User: A methionine stands out at this largely beta-strand site on a BppU N-terminal domain-containing protein from Caudoviricetes. How does the starting nanobody meet it?

Target: MMRKNFEIIKGDTLAFAVEIGFDDNPTDLEEASFTVKRNADGENLFQKRLNHGITKVASMGNKLYYRIRVSPWDTKQLEGGFYYYDLEIRINGDVFTILNGLFIIENDITEY

Starting nanobody: EVQLVESGGGLVKPGGSLRLSCAASGFTLSEHSMFWFRQAPGKEREFVSAINSAGNTAYADSVKGRFTISRDNAKNSLYLQMNSLRAEDTAVYYCVTTLREGNILIEYWGQGTLVTVSS

Predicted complex (target, then binder):
């Protein structure tokens, strides 16, 4: 599990990849979710899921590569501030949190 | 600064071949995962091929057996040999590297080179 904070301007696209290593050649992920909450124990504000903002890039050796995309409309209507997120995966029936941290939203300087 | 410059795109007939190049600077190409992505008009960017630092390769199902990724460490360059080209291969092709921060891969993209497959 890795802790990382993201900082974005609301309404901008955020995209990044993750590398997930295994001891043996893995199967594909069964599920994946990138979840953002107002509070650590609060309700989900938005979520990206496998095939809905999270896509497989490749398998290379014993590693899986997935890309997470947070769309402009996921954050455009959110107030600037500090939010919490995690990235969970399911593989072979097991659930792992592979990232978590703060999701920091800055207001857009260029208003529309 | 990380720079990726693609070249070798152009117009080619169906069934033809083309070799794309990507010159890298600001990092040692062989130490990182390298990717080819493409974007057809009106479509999202999609994975084409990859090679990691260990030399393992991966290909999208749509290009397996037709495309070959390779690199030349002495020239700090990445290549994509594209054979048996089809109209659906028409796209802007991007060279991409990822620089590691723990499990996170920070993406750097080139400006792209256009490949048009047409009669």
């Amino acid at each position: 599990m890795m802790r990382k904070n993201f900082e974005i301007i609301k309404g901008d696209t955020l995209a990044f990849a993750v590398e997930i290593g295994f001891d043996d050649n893995p199967t594909d992920l069964e599920e994946a979710s990138f979840t953002v909450k107002r509070n650590a124990d609060g309700e989900n504000l938005f979520q990206k899921r496998l095939n809905h903002g999270i896509t497989k890039v490749a398998s290379m050796g014993n590693k899986l590569y997935y890309r997470i995309r947070v769309s402009p409309w996921d954050t455009k209507q959110l107030e600037g501030g500090f939010y919490y997120y995690d990235l969970e995966i399911r593989i072979n029936g097991d659930v792992f949190t592979i990232l978590n941290g703060l999701f920091i939203i800055e207001n857009d300087i260029t208003e529309y | 600064e990380v720079q990726l410059v693609e070249s070798g795109g152009g117009l080619v007939k169906p069934g033809g071949s083309l070799r794309l190049s990507c010159a890298a600077s600001g990092f040692t190409l062989s130490e990182h995962s390298m990717f080819w992505f493409r974007q057809a008009p009106g479509k999202e960017r999609e994975f084409v091929s990859a090679i990691n630092s260990a030399g393992n390769t991966a290909y999208a199902d749509s290009v397996k057996g037709r495309f070959t990724i390779s690199r030349d460490n002495a020239k700090n360059s990445l290549y994509l040999q594209m054979n048996s080209l089809r109209a659906e291969d028409t796209a802007v092709y991007y060279c991409v590297t990822t620089l590691r921060e723990g499990n996170i891969l920070i993406e750097y993209w080139g400006q792209g080179t256009l490949v048009t497959v047409s009669s």

Model: That is target Met60, numbering each chain sequentially rather than by an antibody scheme. Binder Phe35, Ala50, Asn52 and Asn56 surround it, while CDR3 pairs with the target strand carrying Ala17 and Glu19. Every structure and outcome here reflects a computed view of the interface, not a laboratory measurement.

User: Does Gly102 to Leu make the nanobody a weaker predicted binder?

Model: Yes, it is predicted to be weaker. Gly102 in CDR3 only grazes target Met2, and the variant has no reliable pose. The loop may need glycine's flexibility or small size.

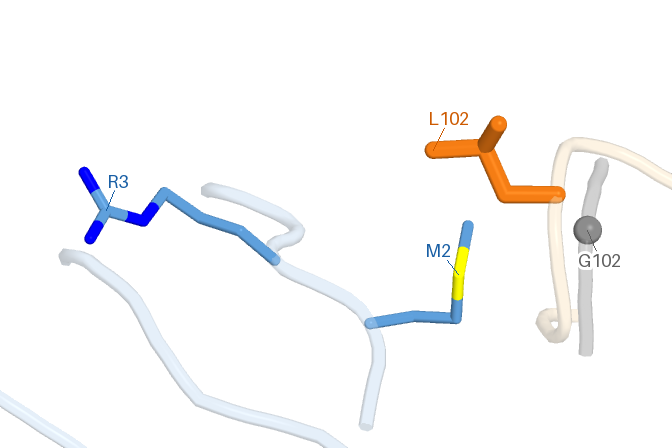
Gly102 to Leu near target Met2 and Arg3, with the old side chain gray, the new one orange and target residues blue. Each close-up shows one of several predicted models, with close polar atoms joined by dashes; the text follows the consensus of the predictions, so the two can differ.

User: Should I worry about Arg100 to Thr with Ile104 to Leu?

Model: Yes, binding is predicted to worsen. Binder Arg100 forms a salt bridge with target Glu19, and Ile104 nestles against target Met2, Lys4, Phe16 and Leu99. The variant cannot be placed confidently; lost charge or altered branching could be responsible.

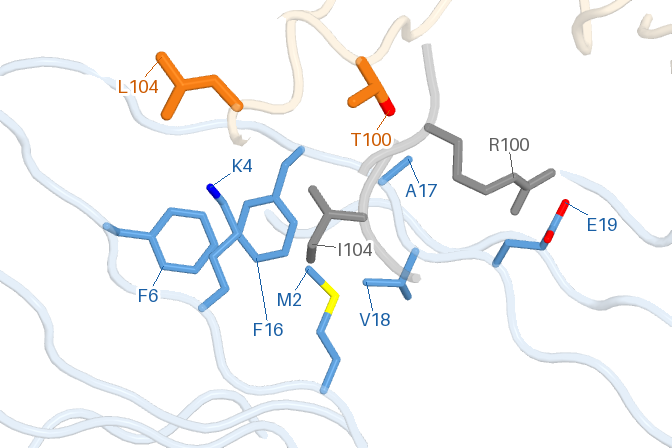
Arg100 to Thr and Ile104 to Leu, overlaid on the earlier pose, near target Lys4, Phe16 and Glu19.

User: True or false: with Thr57 to Leu and Glu101 to Asp, modelled binding falls below the running best.

Model: False; modelled binding improves, and both substitutions carry forward. Binder position 57 skims target Ser59 and Met60 either way. Asp101 keeps the salt bridge to target Lys4 with a shorter side chain, while binder Ile104 trades target Met2 for Phe6. CDR3 may sit better, though this variant isolates neither substitution.

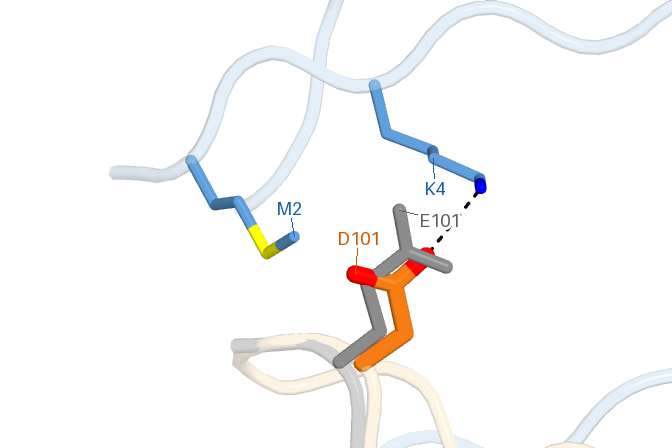
Glu101 to Asp beside target Met2 and Lys4.

User: Does Asp101 to Gly gain or lose predicted affinity?

Model: It loses a great deal of predicted affinity. Glycine removes the carboxylate that pairs with target Lys4, and no dependable pose remains. That salt bridge probably helps anchor CDR3.

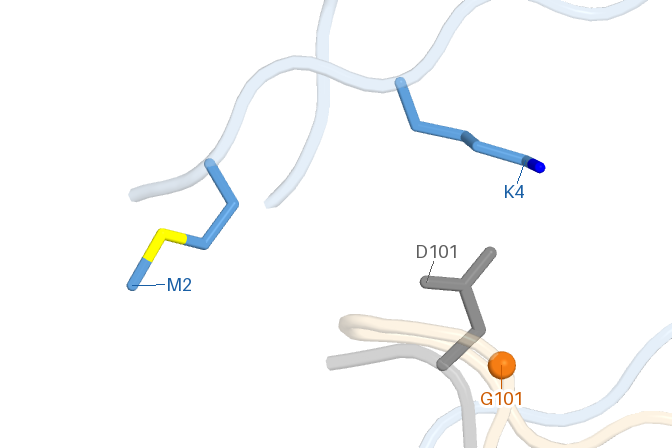
Asp101 to Gly beside target Met2 and Lys4.

User: Say whether Asn103 to Gly hurts or helps computed binding.

Model: It helps computed binding and joins the running best. Binder Asn103 rests on target Met2 and makes a backbone hydrogen bond with Glu19; glycine merely brushes target Met2, Val18 and Leu99. These lighter contacts do not explain the gain.

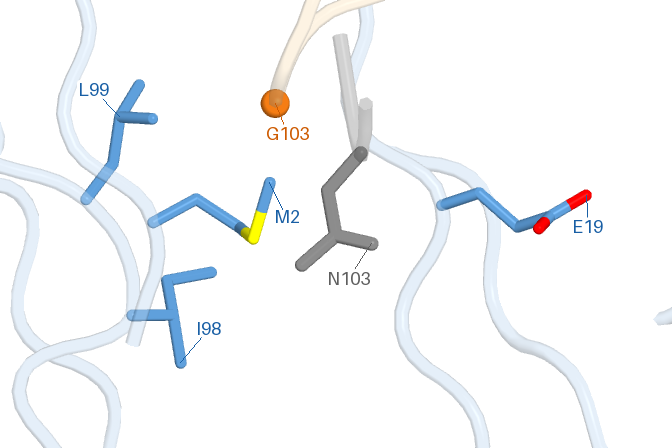
Asn103 to Gly near target Met2, Glu19 and Leu99.

User: Is Leu105 to Lys with Glu107 to Asp expected to weaken binding?

Model: Yes, much weaker binding is expected. In CDR3, Leu105 makes a backbone hydrogen bond with target Ala17 and lies against Ala17 and Tyr65, while Glu107 forms a salt bridge with target Arg67. The variant's placement is uncertain. Lysine may suit that nonpolar surface poorly, or aspartate may fall short of the arginine.

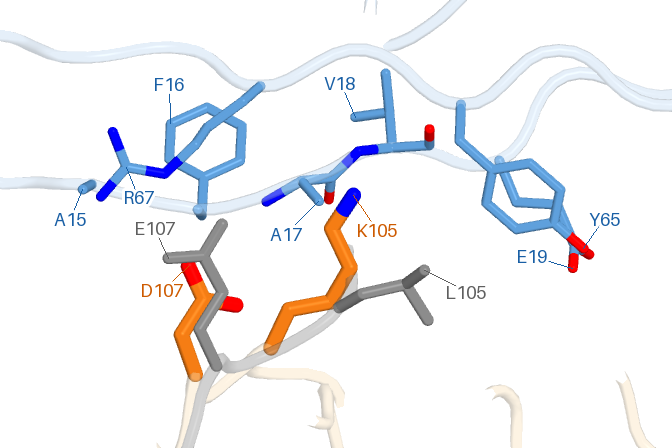
Leu105 to Lys and Glu107 to Asp, overlaid on the earlier pose, near target Ala17, Tyr65 and Arg67.

User: Is Gly103 to Ser cause for concern?

Model: Yes, predicted binding worsens. Serine turns a light touch on target Met2 into real packing, yet like asparagine it ranks below glycine. Perhaps the loop prefers a backbone shape that glycine adopts more easily.

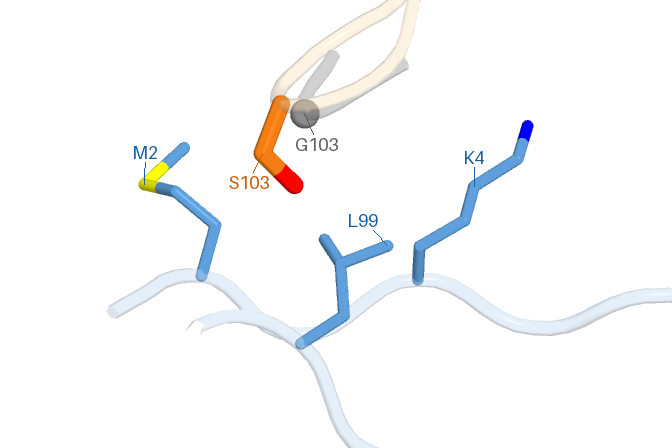
Gly103 to Ser near target Met2, Lys4 and Leu99.

User: True or false: Leu105 to Trp is predicted to bind less well than the running best.

Model: True, it is predicted to bind far less well. Leucine fits against target Ala17 and Tyr65, whereas tryptophan yields no trustworthy pose. Its bulky rings may push the paired strands apart.

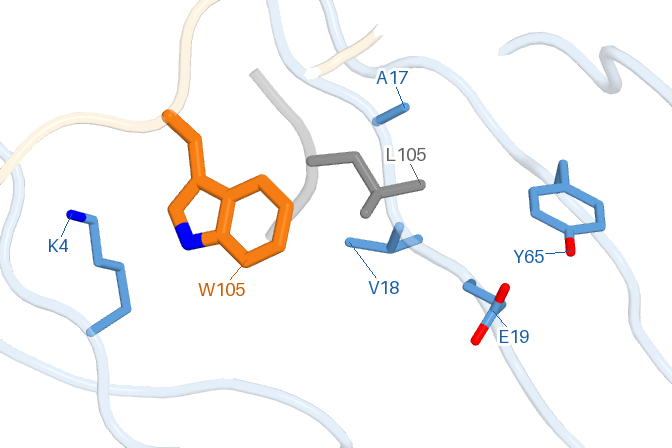
Leu105 to Trp, overlaid on the earlier pose, near target Ala17, Glu19 and Tyr65.

User: Tell me whether Ser33 to Asn with Phe35 to Thr gains or loses modelled affinity.

Model: Modelled affinity drops sharply. In CDR1, Ser33 only skirts target Met60 and Tyr65, but Phe35 covers target Val57 and Met60. The variant finds no convincing position. Losing that hydrophobic cover is a plausible cause, though the asparagine may contribute.

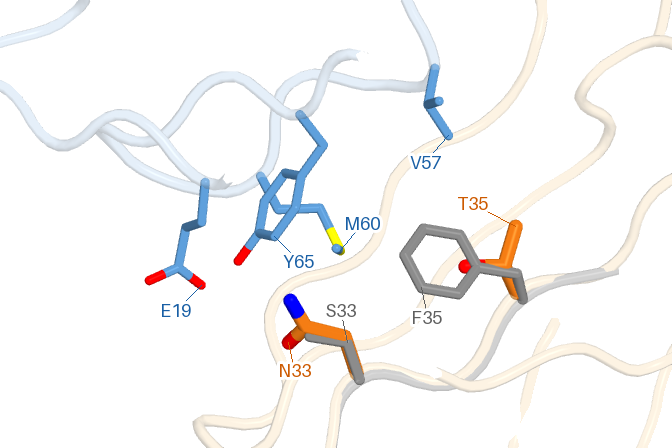
Ser33 to Asn and Phe35 to Thr, overlaid on the earlier pose, near target Val57, Met60 and Tyr65.

User: Does Asn52 to Asp hurt or help?

Model: It helps predicted binding and is kept. Both versions of this CDR2 residue lean on target Met60, and binder Ala58 now reaches that methionine too. The similarly sized aspartate may let the loop settle more closely around it.

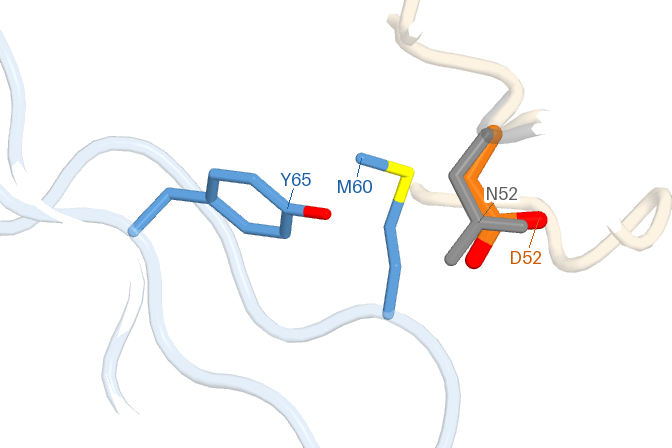
Asn52 to Asp near target Met60 and Tyr65.

User: Would Asn56 to Asp make a weaker predicted binder?

Model: Not weaker, just about equivalent in the prediction, so Asn56 stays. Either CDR2 side chain rests against target Met60 and Gly61, and the added charge seems to matter little.

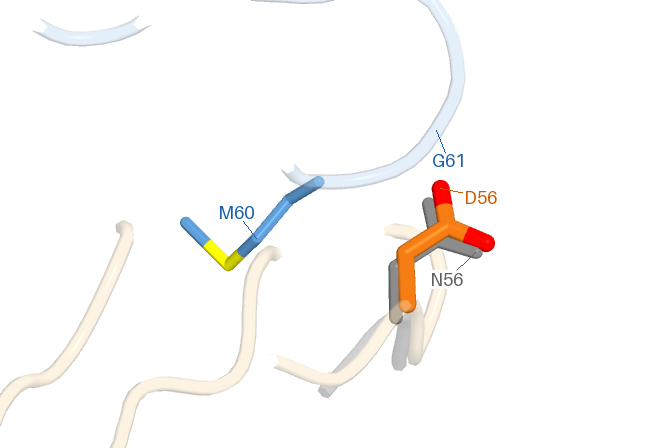
Asn56 to Asp beside target Met60 and Gly61.

User: Should Phe35 to Tyr with Glu107 to Trp worry me?

Model: Yes, binding is predicted to be far worse. Tyrosine keeps the contacts with target Val57 and Met60, but tryptophan gives up the salt bridge to target Arg67 and lies on Ala17 and Val57. Binder Ser33 also loses a hydrogen bond to target Tyr65, and binder Phe37 leaves target Val57. The missing charge pair is a likely factor, although neither substitution is isolated.

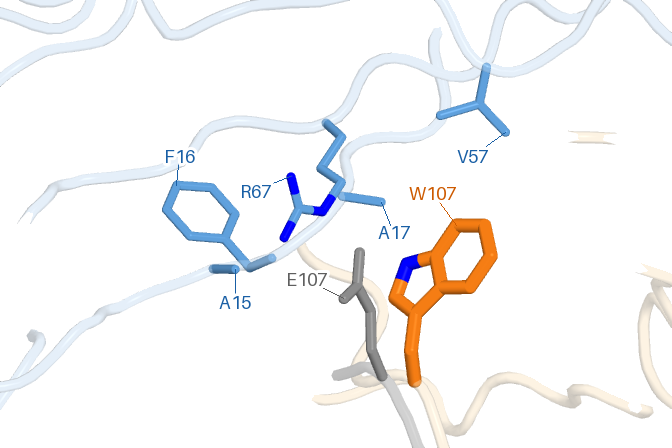
Glu107 to Trp near target Ala17, Val57 and Arg67.

User: True or false: Ile51 to Trp with Leu57 to Asp lowers computed binding.

Model: False; computed binding is about the same, and the running best stands. Before and after, binder position 51 scarcely meets target Met60, and position 57 skims target Ser59 and Met60. Such marginal contact probably explains why CDR2 tolerates bulk and charge here.

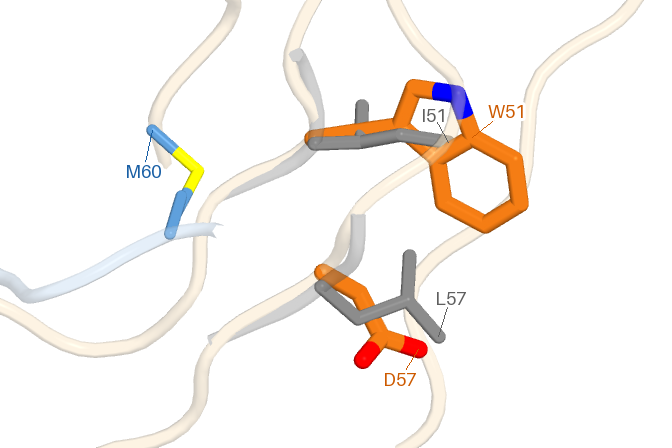
Ile51 to Trp and Leu57 to Asp near target Met60.

User: Does the Ile104 to Trp variant gain or lose expected affinity?

Model: Expected affinity falls steeply. Binder Ile104 tucks among target Lys4, Phe6, Phe16 and Leu99, and with tryptophan the pose becomes unreliable. This mostly hydrophobic pocket is probably too small for it.

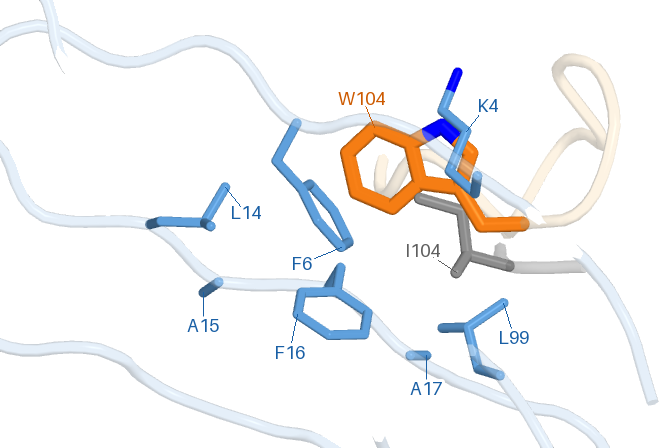
Ile104 to Trp among target Lys4, Phe6, Phe16 and Leu99.

User: Say whether Ser33 to Pro with Ile51 to Gln hurts or helps.

Model: The pair helps predicted binding, and both carry forward. Proline gives up serine's hydrogen bond to target Tyr65 and only grazes Met60, as binder position 51 does before and after. The contacts leave the gain unexplained. Proline might stiffen CDR1, but neither substitution can be credited alone.

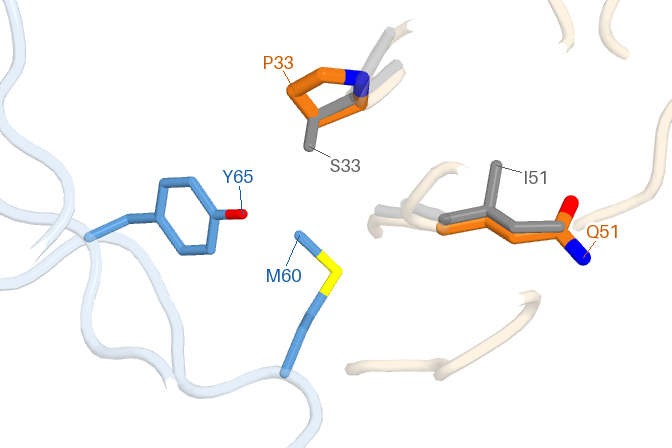
Ser33 to Pro and Ile51 to Gln near target Met60 and Tyr65.

User: Does Asp52 to Lys with Glu107 to Asp weaken modelled binding?

Model: Yes, modelled binding is far weaker. Binder Asp52 sits on target Met60, while Glu107 contacts target Phe16 and pairs with Arg67; the variant has no secure placement. Both variants with Asp107 fare badly, hinting that reach matters, but the long, positive lysine could also be responsible here.

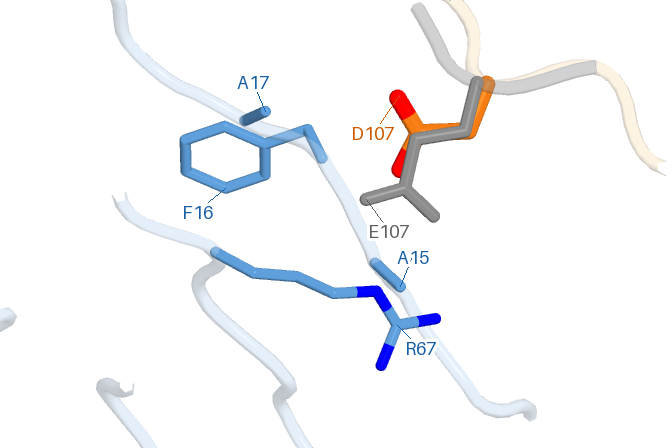
Glu107 to Asp, overlaid on the earlier pose, near target Phe16 and Arg67.

User: Should I be uneasy about Leu57 to Thr?

Model: No, it seems to leave predicted binding alone, and Leu57 stays. Either residue just brushes target Ser59 and Met60, though binder Ala58 loses its contact with Met60. This suggests that Glu101 to Asp supplies most of the gain it shares with Thr57 to Leu.

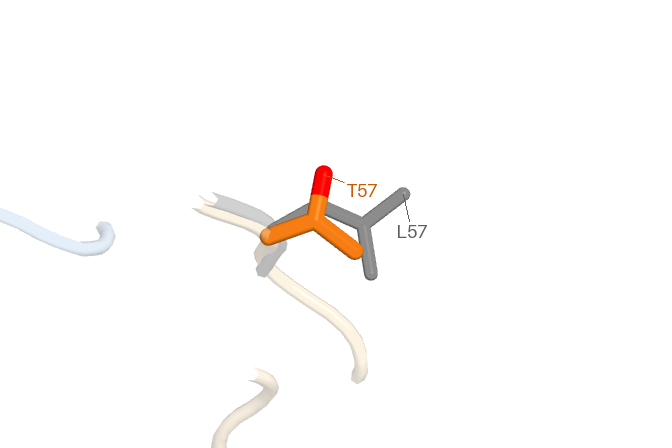
Leu57 to Thr, with no target residue close enough to be drawn.

User: Which design ranks highest overall?

Model: The one carrying Ser33 to Pro, Ile51 to Gln, Asn52 to Asp, Thr57 to Leu, Glu101 to Asp and Asn103 to Gly. It is predicted to bind far better than the start, with a confidently modelled interface.

Its sequence: EVQLVESGGGLVKPGGSLRLSCAASGFTLSEHPMFWFRQAPGKEREFVSAQDSAGNLAYADSVKGRFTISRDNAKNSLYLQMNSLRAEDTAVYYCVTTLRDGGILIEYWGQGTLVTVSS

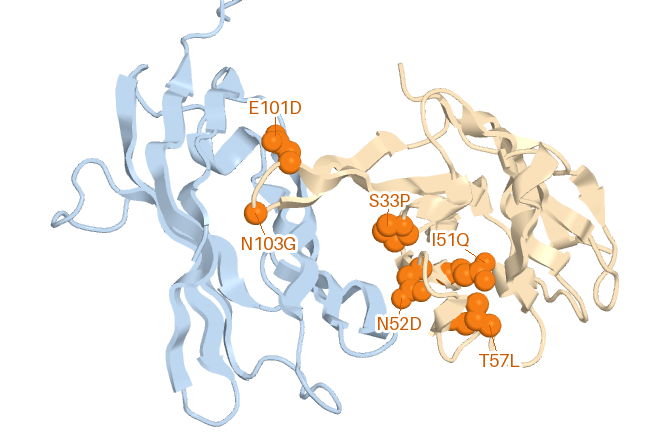
The final complex, with the target pale blue, the binder pale orange and side chains that differ from the start as orange spheres.

User: What does this target want from a binder?

Model: The predictions favor a CDR3 paired with the target's Ala17 strand and held by three salt bridges: Arg100 to target Glu19, Asp101 to target Lys4, and Glu107 to target Arg67. They favor medium-sized hydrophobic residues, Ile104 and Leu105, within that loop, and glycine at 102 and 103.

Around target Val57 and Met60, the favored design places binder Phe35, Phe37 and Phe47, with compact Ala50, Asp52, Asn56 and Ala58 enclosing the methionine. Binder positions 51 and 57 appear tolerant, and 56 accepts aspartate. The predictions argue against tryptophan at 104 or 105, replacing either glycine, and variants that remove the CDR3 charge pairs.